# Nanobody substitutions against a Methylosinus DUF7710 domain-containing protein

Target sequence: MVDVWVFNGNSSRFPSAIFVSKDKAMQWASEKGLAGTLTKYPVDIPLYDYAIENGWFKPKSEKHCSSEFIGNFSSASQDHIHIGSEDPSC

Starting nanobody, numbered sequentially along the chain, as is the target: QVQLVESGGGLVQPGGSLRLSCAASGFTSDDYLAAWFRQAPGKEREGVSWLNTLDGIATYVDSVKDRFTISRHNANNTVYLQMNMLKPEDTAIYYCAARDYFTSNRDEEDFDYWGQGTQVTVSS

All structures and effects on binding here come from computation, so they are presumably reasonable guesses, not measurements.

## Step 1: Gly56Arg, Asn105Phe, Arg106Leu

Would you regret ordering the starting design with Gly56Arg, Asn105Phe and Arg106Leu?

Prediction: No, modelled binding improves, and this variant becomes the template for further substitutions.

In CDR3, Asn105 rests against target Lys63 and Phe69. Phe105 also reaches Glu68, and its ring plausibly covers this helical patch better. Binder Ser104 gains contact with target Asn72. Arg56 in CDR2 only grazes target Asn10, and position 106 makes no steady contact before or after. No substitution can be credited alone.

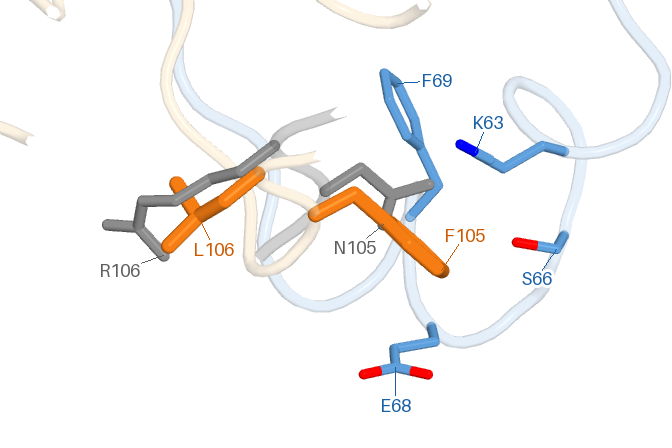
Asn105Phe and Arg106Leu with target Lys63, Glu68 and Phe69; close-ups show old side chains in gray, new ones in orange and target residues in blue. Only one of the repeated predictions is pictured each time, with dashes for its possible hydrogen bonds; some don't hold up in repeat predictions, and the text doesn't count them.

## Step 2: Asp31Asn, Asp110Arg

Is the Asp31Asn, Asp110Arg variant going to bind the target worse?

Prediction: Yes, far worse in the model. The template stays.

Asp31 in CDR1 hydrogen-bonds to target His80 and His82, while Asp110 in CDR3 forms a salt bridge with target Lys63. The variant has no reliable docked structure. Removing a carboxylate from the histidines and placing a positive charge near the lysine could each be responsible.

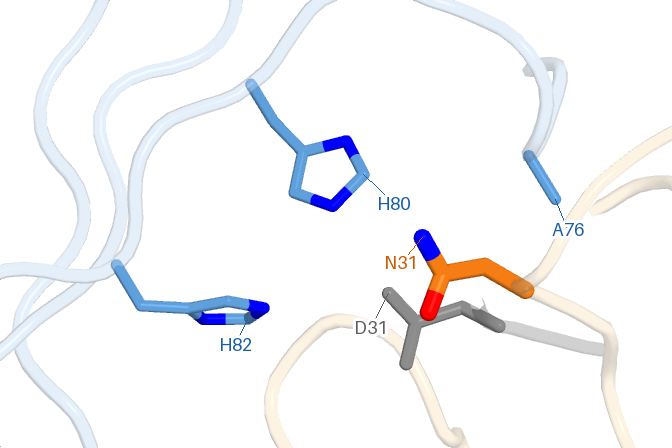
Asp31Asn with target Ala76, His80 and His82.

## Step 3: Leu54Ile, Asp55His

Would one anticipate weaker binding with Leu54Ile and Asp55His?

Prediction: No, plainly better binding is anticipated. Both enter the template.

In CDR2, Leu54 touches target His80. Ile54 adds Ala76 and a backbone hydrogen bond to Thr37. Asp55 has no steady partner, whereas His55 lies against target Asn8 and Thr37. This closer fit to the target's strands apparently outweighs the lost salt bridges from binder Asp107 and Asp112 to target Lys63 and Lys60.

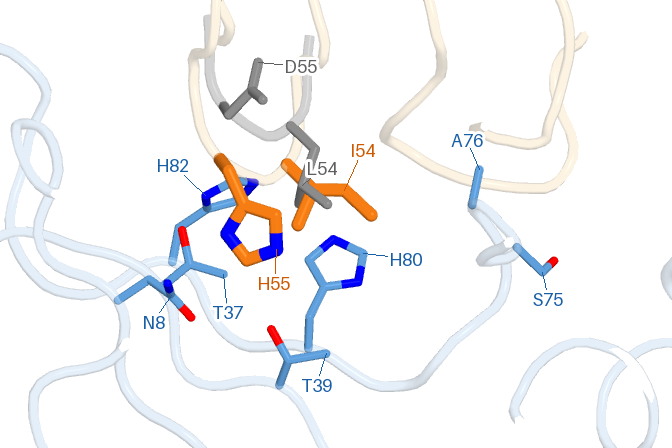
Leu54Ile and Asp55His with target Asn8, Thr37, Ala76 and His80.

## Step 4: Tyr32Leu, Tyr101Leu

What is the net effect of giving the template Tyr32Leu and Tyr101Leu?

Prediction: A large loss in computed binding. Neither is kept.

Tyr32 in CDR1 merely brushes target Ala76, but Tyr101 in CDR3 nestles against target Phe57, Phe69 and Phe73. The variant cannot be placed confidently. Leucine may be too small to replace a ring in this aromatic cluster, though losing Tyr32 could also matter.

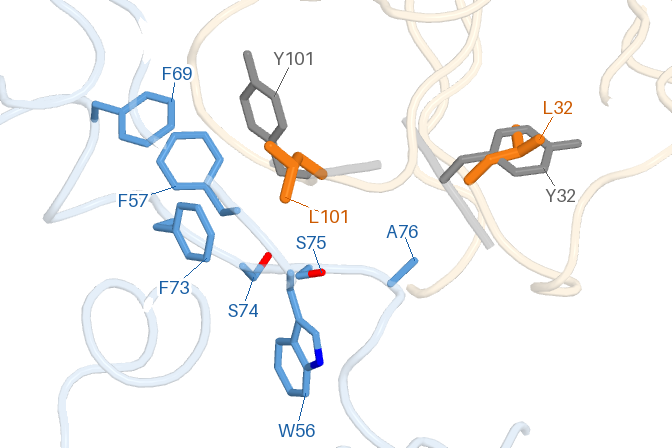
Tyr101Leu and Tyr32Leu with target Phe57, Phe69, Phe73 and Ala76.

## Step 5: Arg56His, Asp110Tyr

What is the binding outcome of Arg56His with Asp110Tyr?

Prediction: A reduction in expected binding. The template is unchanged.

In this template, Arg56 forms a salt bridge with target Glu86, and Asp110 with target Lys63. His56 only skims Asn10, His82 and Glu86, while Tyr110 leans on Lys63 and His64 without a complementary charge. Binder Phe105 also loses Lys63. Giving up both charge pairs is a likely cost.

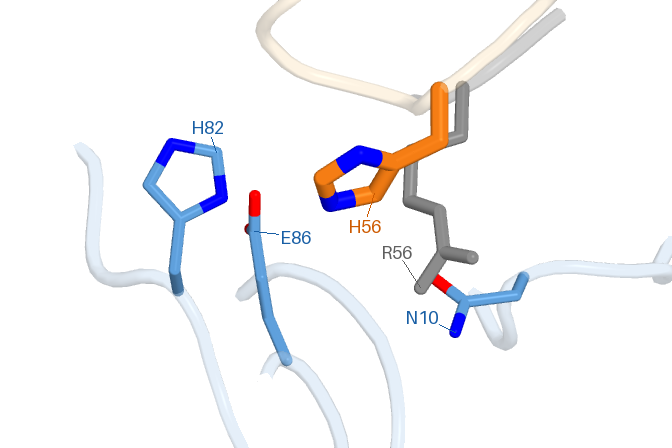
Arg56His with target Asn10, His82 and Glu86.

## Step 6: Asp31Leu, Tyr101Thr

Would you regret ordering Asp31Leu with Tyr101Thr?

Prediction: Probably, since modelled binding gets much worse. Both are dropped.

No trustworthy complex emerges. Leucine's side chain cannot replace Asp31's hydrogen bonds to target His80 and His82, and threonine offers the three target phenylalanines far less surface than Tyr101. Either change might be enough.

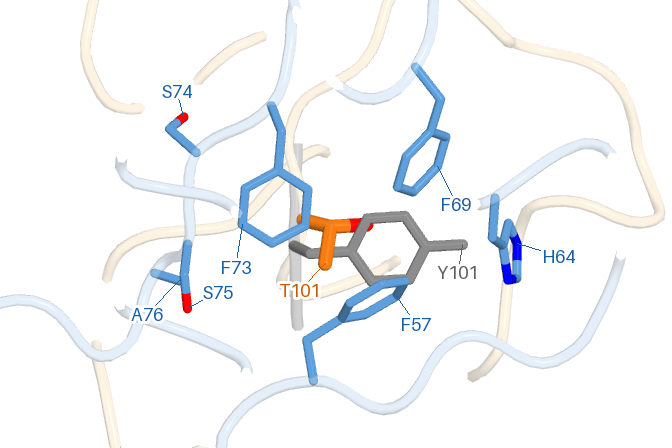
Tyr101Thr with target Phe57, Phe69 and Phe73.

## Step 7: Ser29Glu, Tyr32Ile, Phe105Gln

Is the Ser29Glu, Tyr32Ile, Phe105Gln variant going to bind worse?

Prediction: Yes, it is expected to be far worse. The template stands.

In CDR1, Glu29 trades serine's hydrogen bond to the target Ala76 backbone for one to Ser77, and Ile32 loses tyrosine's faint touch on Ala76. Gln105 retains target Lys63 and Phe69 but not Glu68. These modest changes do not explain so large a drop. Tyr32, also replaced in step 4, might support the binder's own loops.

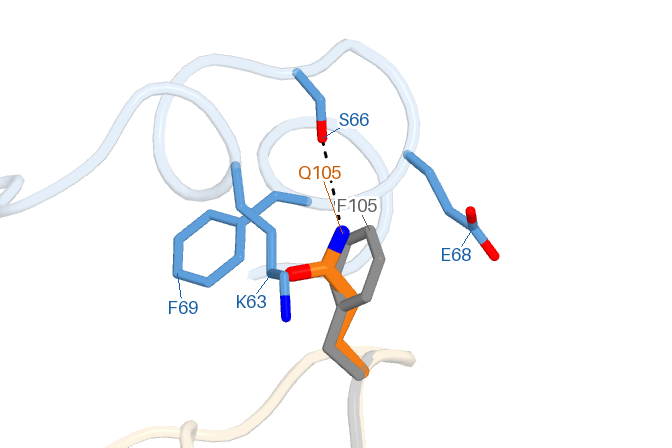
Phe105Gln with target Lys63, Glu68 and Phe69.

## Step 8: Ile54Leu, His55Arg, Phe105Ser

Would one anticipate weaker binding with Ile54Leu, His55Arg and Phe105Ser?

Prediction: No, comparable binding is anticipated. The template is retained.

Leu54 exchanges packing on target Ala76 for Thr37. Arg55 keeps target Asn8, leaves Thr37 and hydrogen-bonds to the Ser12 backbone. Ser105 replaces the ring's packing with a hydrogen bond to target Lys63, which also regains its salt bridge with binder Asp107. Polar gains may offset lost packing, so a ring at 105 seems dispensable here.

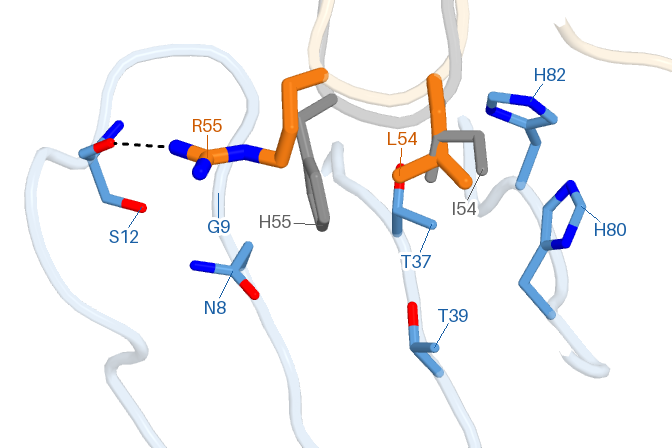
Ile54Leu and His55Arg with target Asn8, Ser12, Thr37 and His80.

## Step 9: Thr103Val, Ser104Phe

What is the net effect of Thr103Val and Ser104Phe?

Prediction: A net loss in computed binding. Neither is adopted.

In CDR3, Thr103 hydrogen-bonds to the backbone of target Phe69, and Ser104 to Glu68. Their replacements forfeit those bonds, although Val103 touches Phe69 and Asn72, and Phe104 touches Glu68 and Asn72. This partly polar helix surface may be a poor home for two hydrophobic side chains.

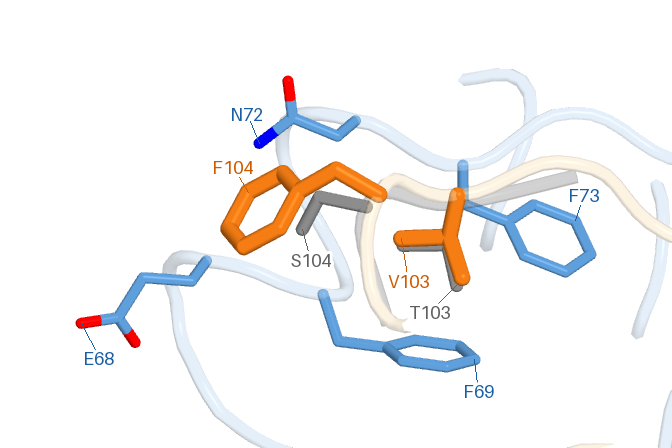
Thr103Val and Ser104Phe with target Glu68, Phe69 and Asn72.

## Step 10: Ile54Leu, Arg56Gly, Ser104Asp

What is the binding outcome of Ile54Leu, Arg56Gly and Ser104Asp?

Prediction: No meaningful shift in the model. The template stays.

Leu54 again swaps target Ala76 for Thr37. Gly56 gives up the salt bridge to target Glu86, but the backbone at binder positions 55 and 56 now bonds to target Ser11, and binder Ile57 meets Ser11 and Arg13, perhaps compensating. Asp104 loses target Glu68 and only grazes Asn72, while binder Thr103 loses its bond to Phe69. The two hydrogen bonds from step 9 thus appear replaceable.

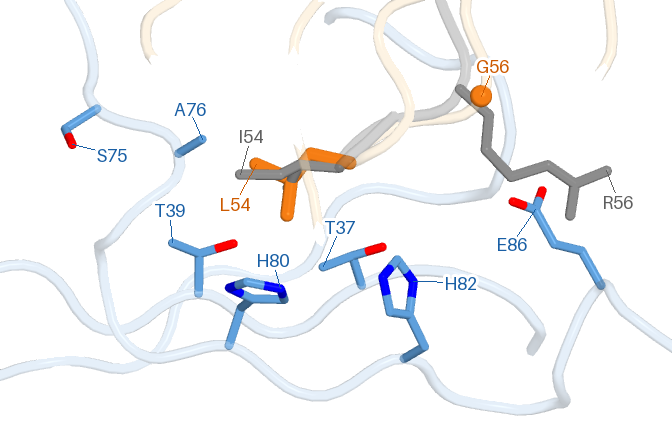
Ile54Leu and Arg56Gly with target Thr37, Ala76, His80 and Glu86.

## Step 11: Ile54Gln, Ser104Thr, Phe105Trp

Would you regret ordering Ile54Gln, Ser104Thr and Phe105Trp together?

Prediction: Probably, as predicted binding gets worse. None is carried forward.

Gln54 gains a hydrogen bond to target Thr39 but loses Ala76. Thr104 keeps target Asn72 and loses Glu68, and Trp105 reaches the same residues as phenylalanine. A polar amide may suit position 54 less than a hydrophobic group, but the contacts single out no cause.

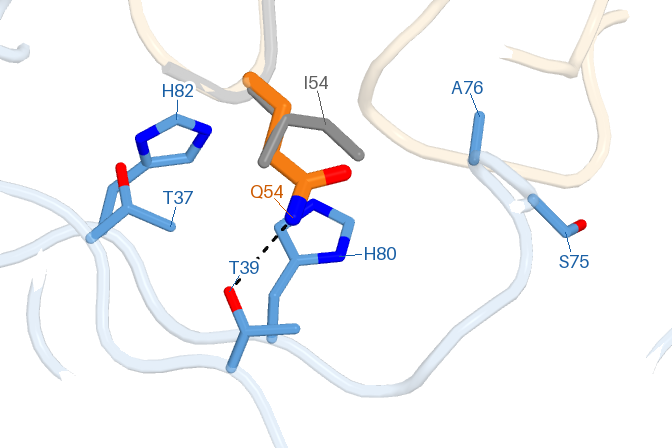
Ile54Gln with target Thr37, Thr39, Ala76 and His80.

## Step 12: Arg56Gly, Thr103Val

Is the Arg56Gly, Thr103Val variant going to bind worse?

Prediction: Yes, worse in the model. The template holds.

Gly56 loses target Glu86, this time without gaining Ser11, and binder His55 lets go of target Asn8 and Thr37. Val103 again touches target Phe69 and Asn72 without a hydrogen bond. Valine appears in both losses at 103, which hints that threonine fits better, although the loosened CDR2 could equally explain this one.

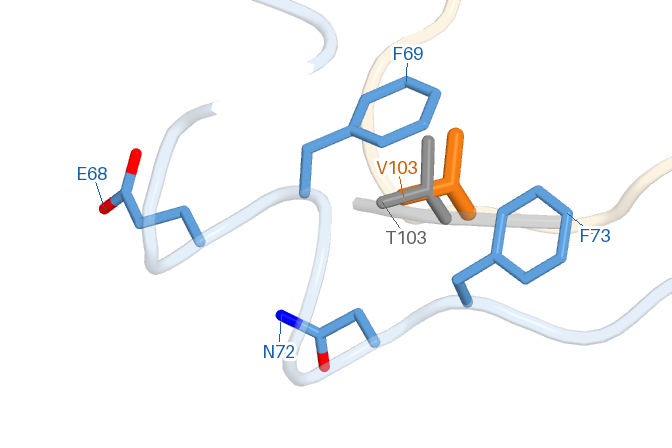
Thr103Val with target Phe69 and Asn72.

## Step 13: Ile54Phe, Ser104Asp

Would one anticipate weaker binding with Ile54Phe and Ser104Asp?

Prediction: No, plainly better binding is anticipated. This becomes the template.

Phe54 keeps the backbone bond to target Thr37 and the contacts with Ala76 and His80, and also spreads over Thr37, Thr39 and Gln78. Binder His55 and Arg56 gain backbone bonds to target Ser11. Asp104 loses target Glu68 and just brushes Asn72, while binder Ser29 and Thr103 lose hydrogen bonds. The broad ring is the likelier source of the gain, though it is not tested alone.

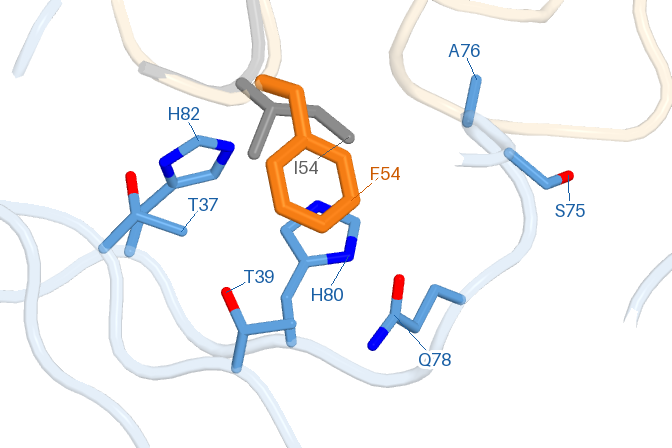
Ile54Phe with target Thr37, Thr39, Ala76, Gln78 and His80.

## Step 14: Thr53Met, Arg56Tyr, Asp110Glu

What is the net effect of Thr53Met, Arg56Tyr and Asp110Glu?

Prediction: A net loss in expected binding. All are set aside.

Position 53 in CDR2 hardly meets target His82 with either side chain. Tyr56 gains a hydrogen bond to His82 but loses arginine's contact with target Cys90 and part of its backbone bonding to Ser11. Glu110 preserves the salt bridge to target Lys63 and adds a bond to His64. Binder Phe54 stops packing against target Thr37, so a disturbed CDR2 is one possible explanation.

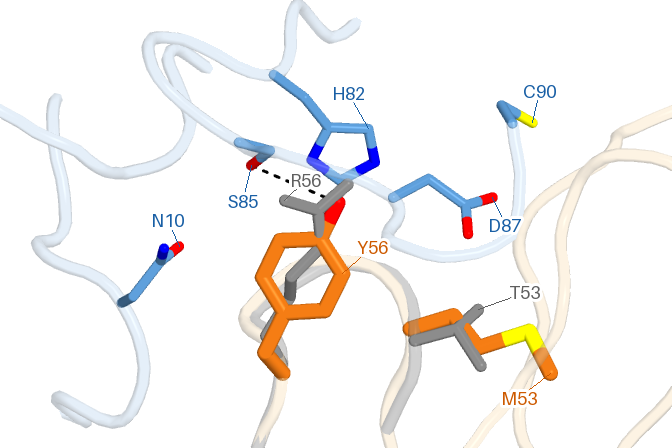
Arg56Tyr and Thr53Met with target Asn10, His82 and Cys90.

## Step 15: Phe54Ile, Ile57Thr

What is the binding outcome of Phe54Ile with Ile57Thr?

Prediction: A reduction in modelled binding. The template remains.

Ile54 holds target Thr37 and His80 but relinquishes Thr39, Ala76 and Gln78. Thr57 loses isoleucine's contacts with target Ser11 and Arg13, and binder positions 55 and 56 lose backbone bonding to Ser11. Both smaller side chains probably leave CDR2 less well seated.

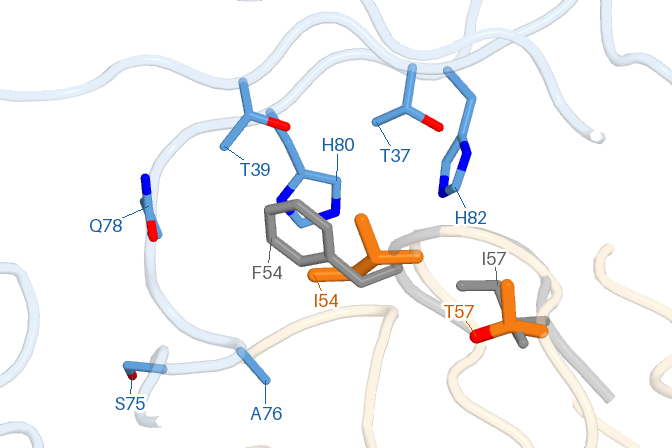
Phe54Ile and Ile57Thr with target Thr37, Thr39, Ala76, Gln78 and His80.

## Step 16: Phe54Leu, Phe102Leu

Would you regret ordering Phe54Leu with Phe102Leu?

Prediction: Probably, since computed binding worsens. The template is kept.

In CDR3, Leu102 preserves phenylalanine's backbone bond to target Ser74 and its contacts with Ser75 and Ala76. Leu54, however, loses target Thr39, Ala76 and Gln78, and binder Arg56 stops resting on Asn10 and His82. As in step 15, the missing ring at 54 is a plausible cause.

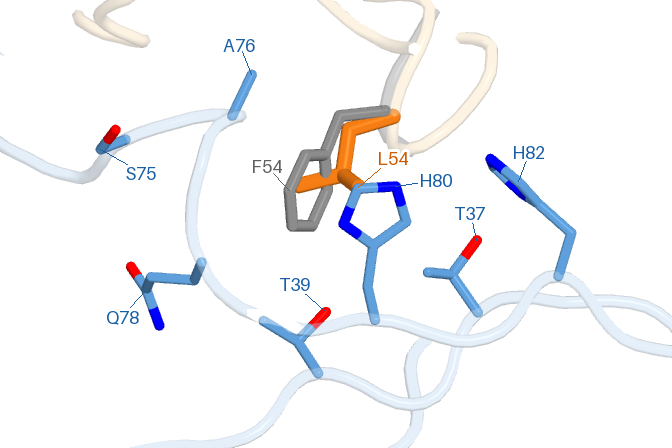
Phe54Leu with target Thr37, Thr39, Ala76, Gln78 and His80.

## The resulting design

The best design comes from step 13 and carries Leu54Phe, Asp55His, Gly56Arg, Ser104Asp, Asn105Phe and Arg106Leu relative to the start. Its interface is modelled confidently, and its predicted binding is far better than the starting nanobody's.

Final sequence: QVQLVESGGGLVQPGGSLRLSCAASGFTSDDYLAAWFRQAPGKEREGVSWLNTFHRIATYVDSVKDRFTISRHNANNTVYLQMNMLKPEDTAIYYCAARDYFTDFLDEEDFDYWGQGTQVTVSS

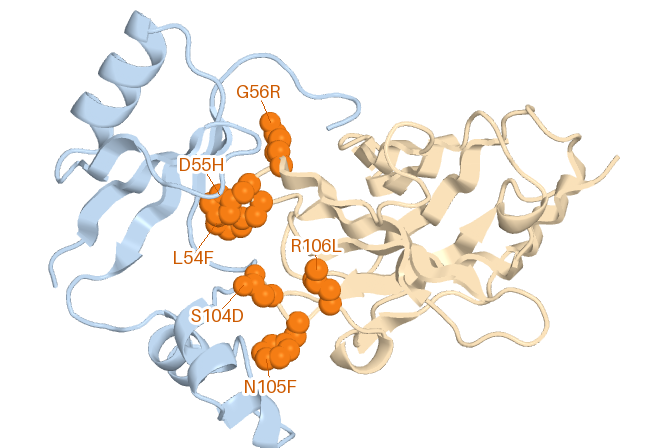
The final complex, with the target in pale blue, the binder in pale orange and side chains that differ from the start as orange spheres.

## What this target wants from a binder

In CDR2, the predictions favor a broad aromatic side chain at 54, covering target Thr37, Thr39, Ala76, Gln78 and His80. Beside it, binder His55, Arg56 and Ile57 engage the target's Asn8 to Arg13 stretch through packing and backbone bonds. In CDR1, they favor Asp31 as a hydrogen-bond partner for target His80 and His82.

In CDR3, they favor Tyr101 against target Phe57, Phe69 and Phe73, with the backbone of binder residues 100 and 102 bonded to target Ala76 and Ser74. Acidic side chains at 109 and 110 pair with target Lys63. Threonine at 103 and serine or aspartate at 104 suit the neighboring helix surface, while 105 appears more flexible in its needs.

The predictions argue against shrinking Phe54, making 103 and 104 hydrophobic, or removing the negative charge at 110. Every variant that replaces binder Asp31, Tyr32 or Tyr101 is predicted to bind far worse. Because substitutions always come in groups, these preferences for individual positions remain inferences.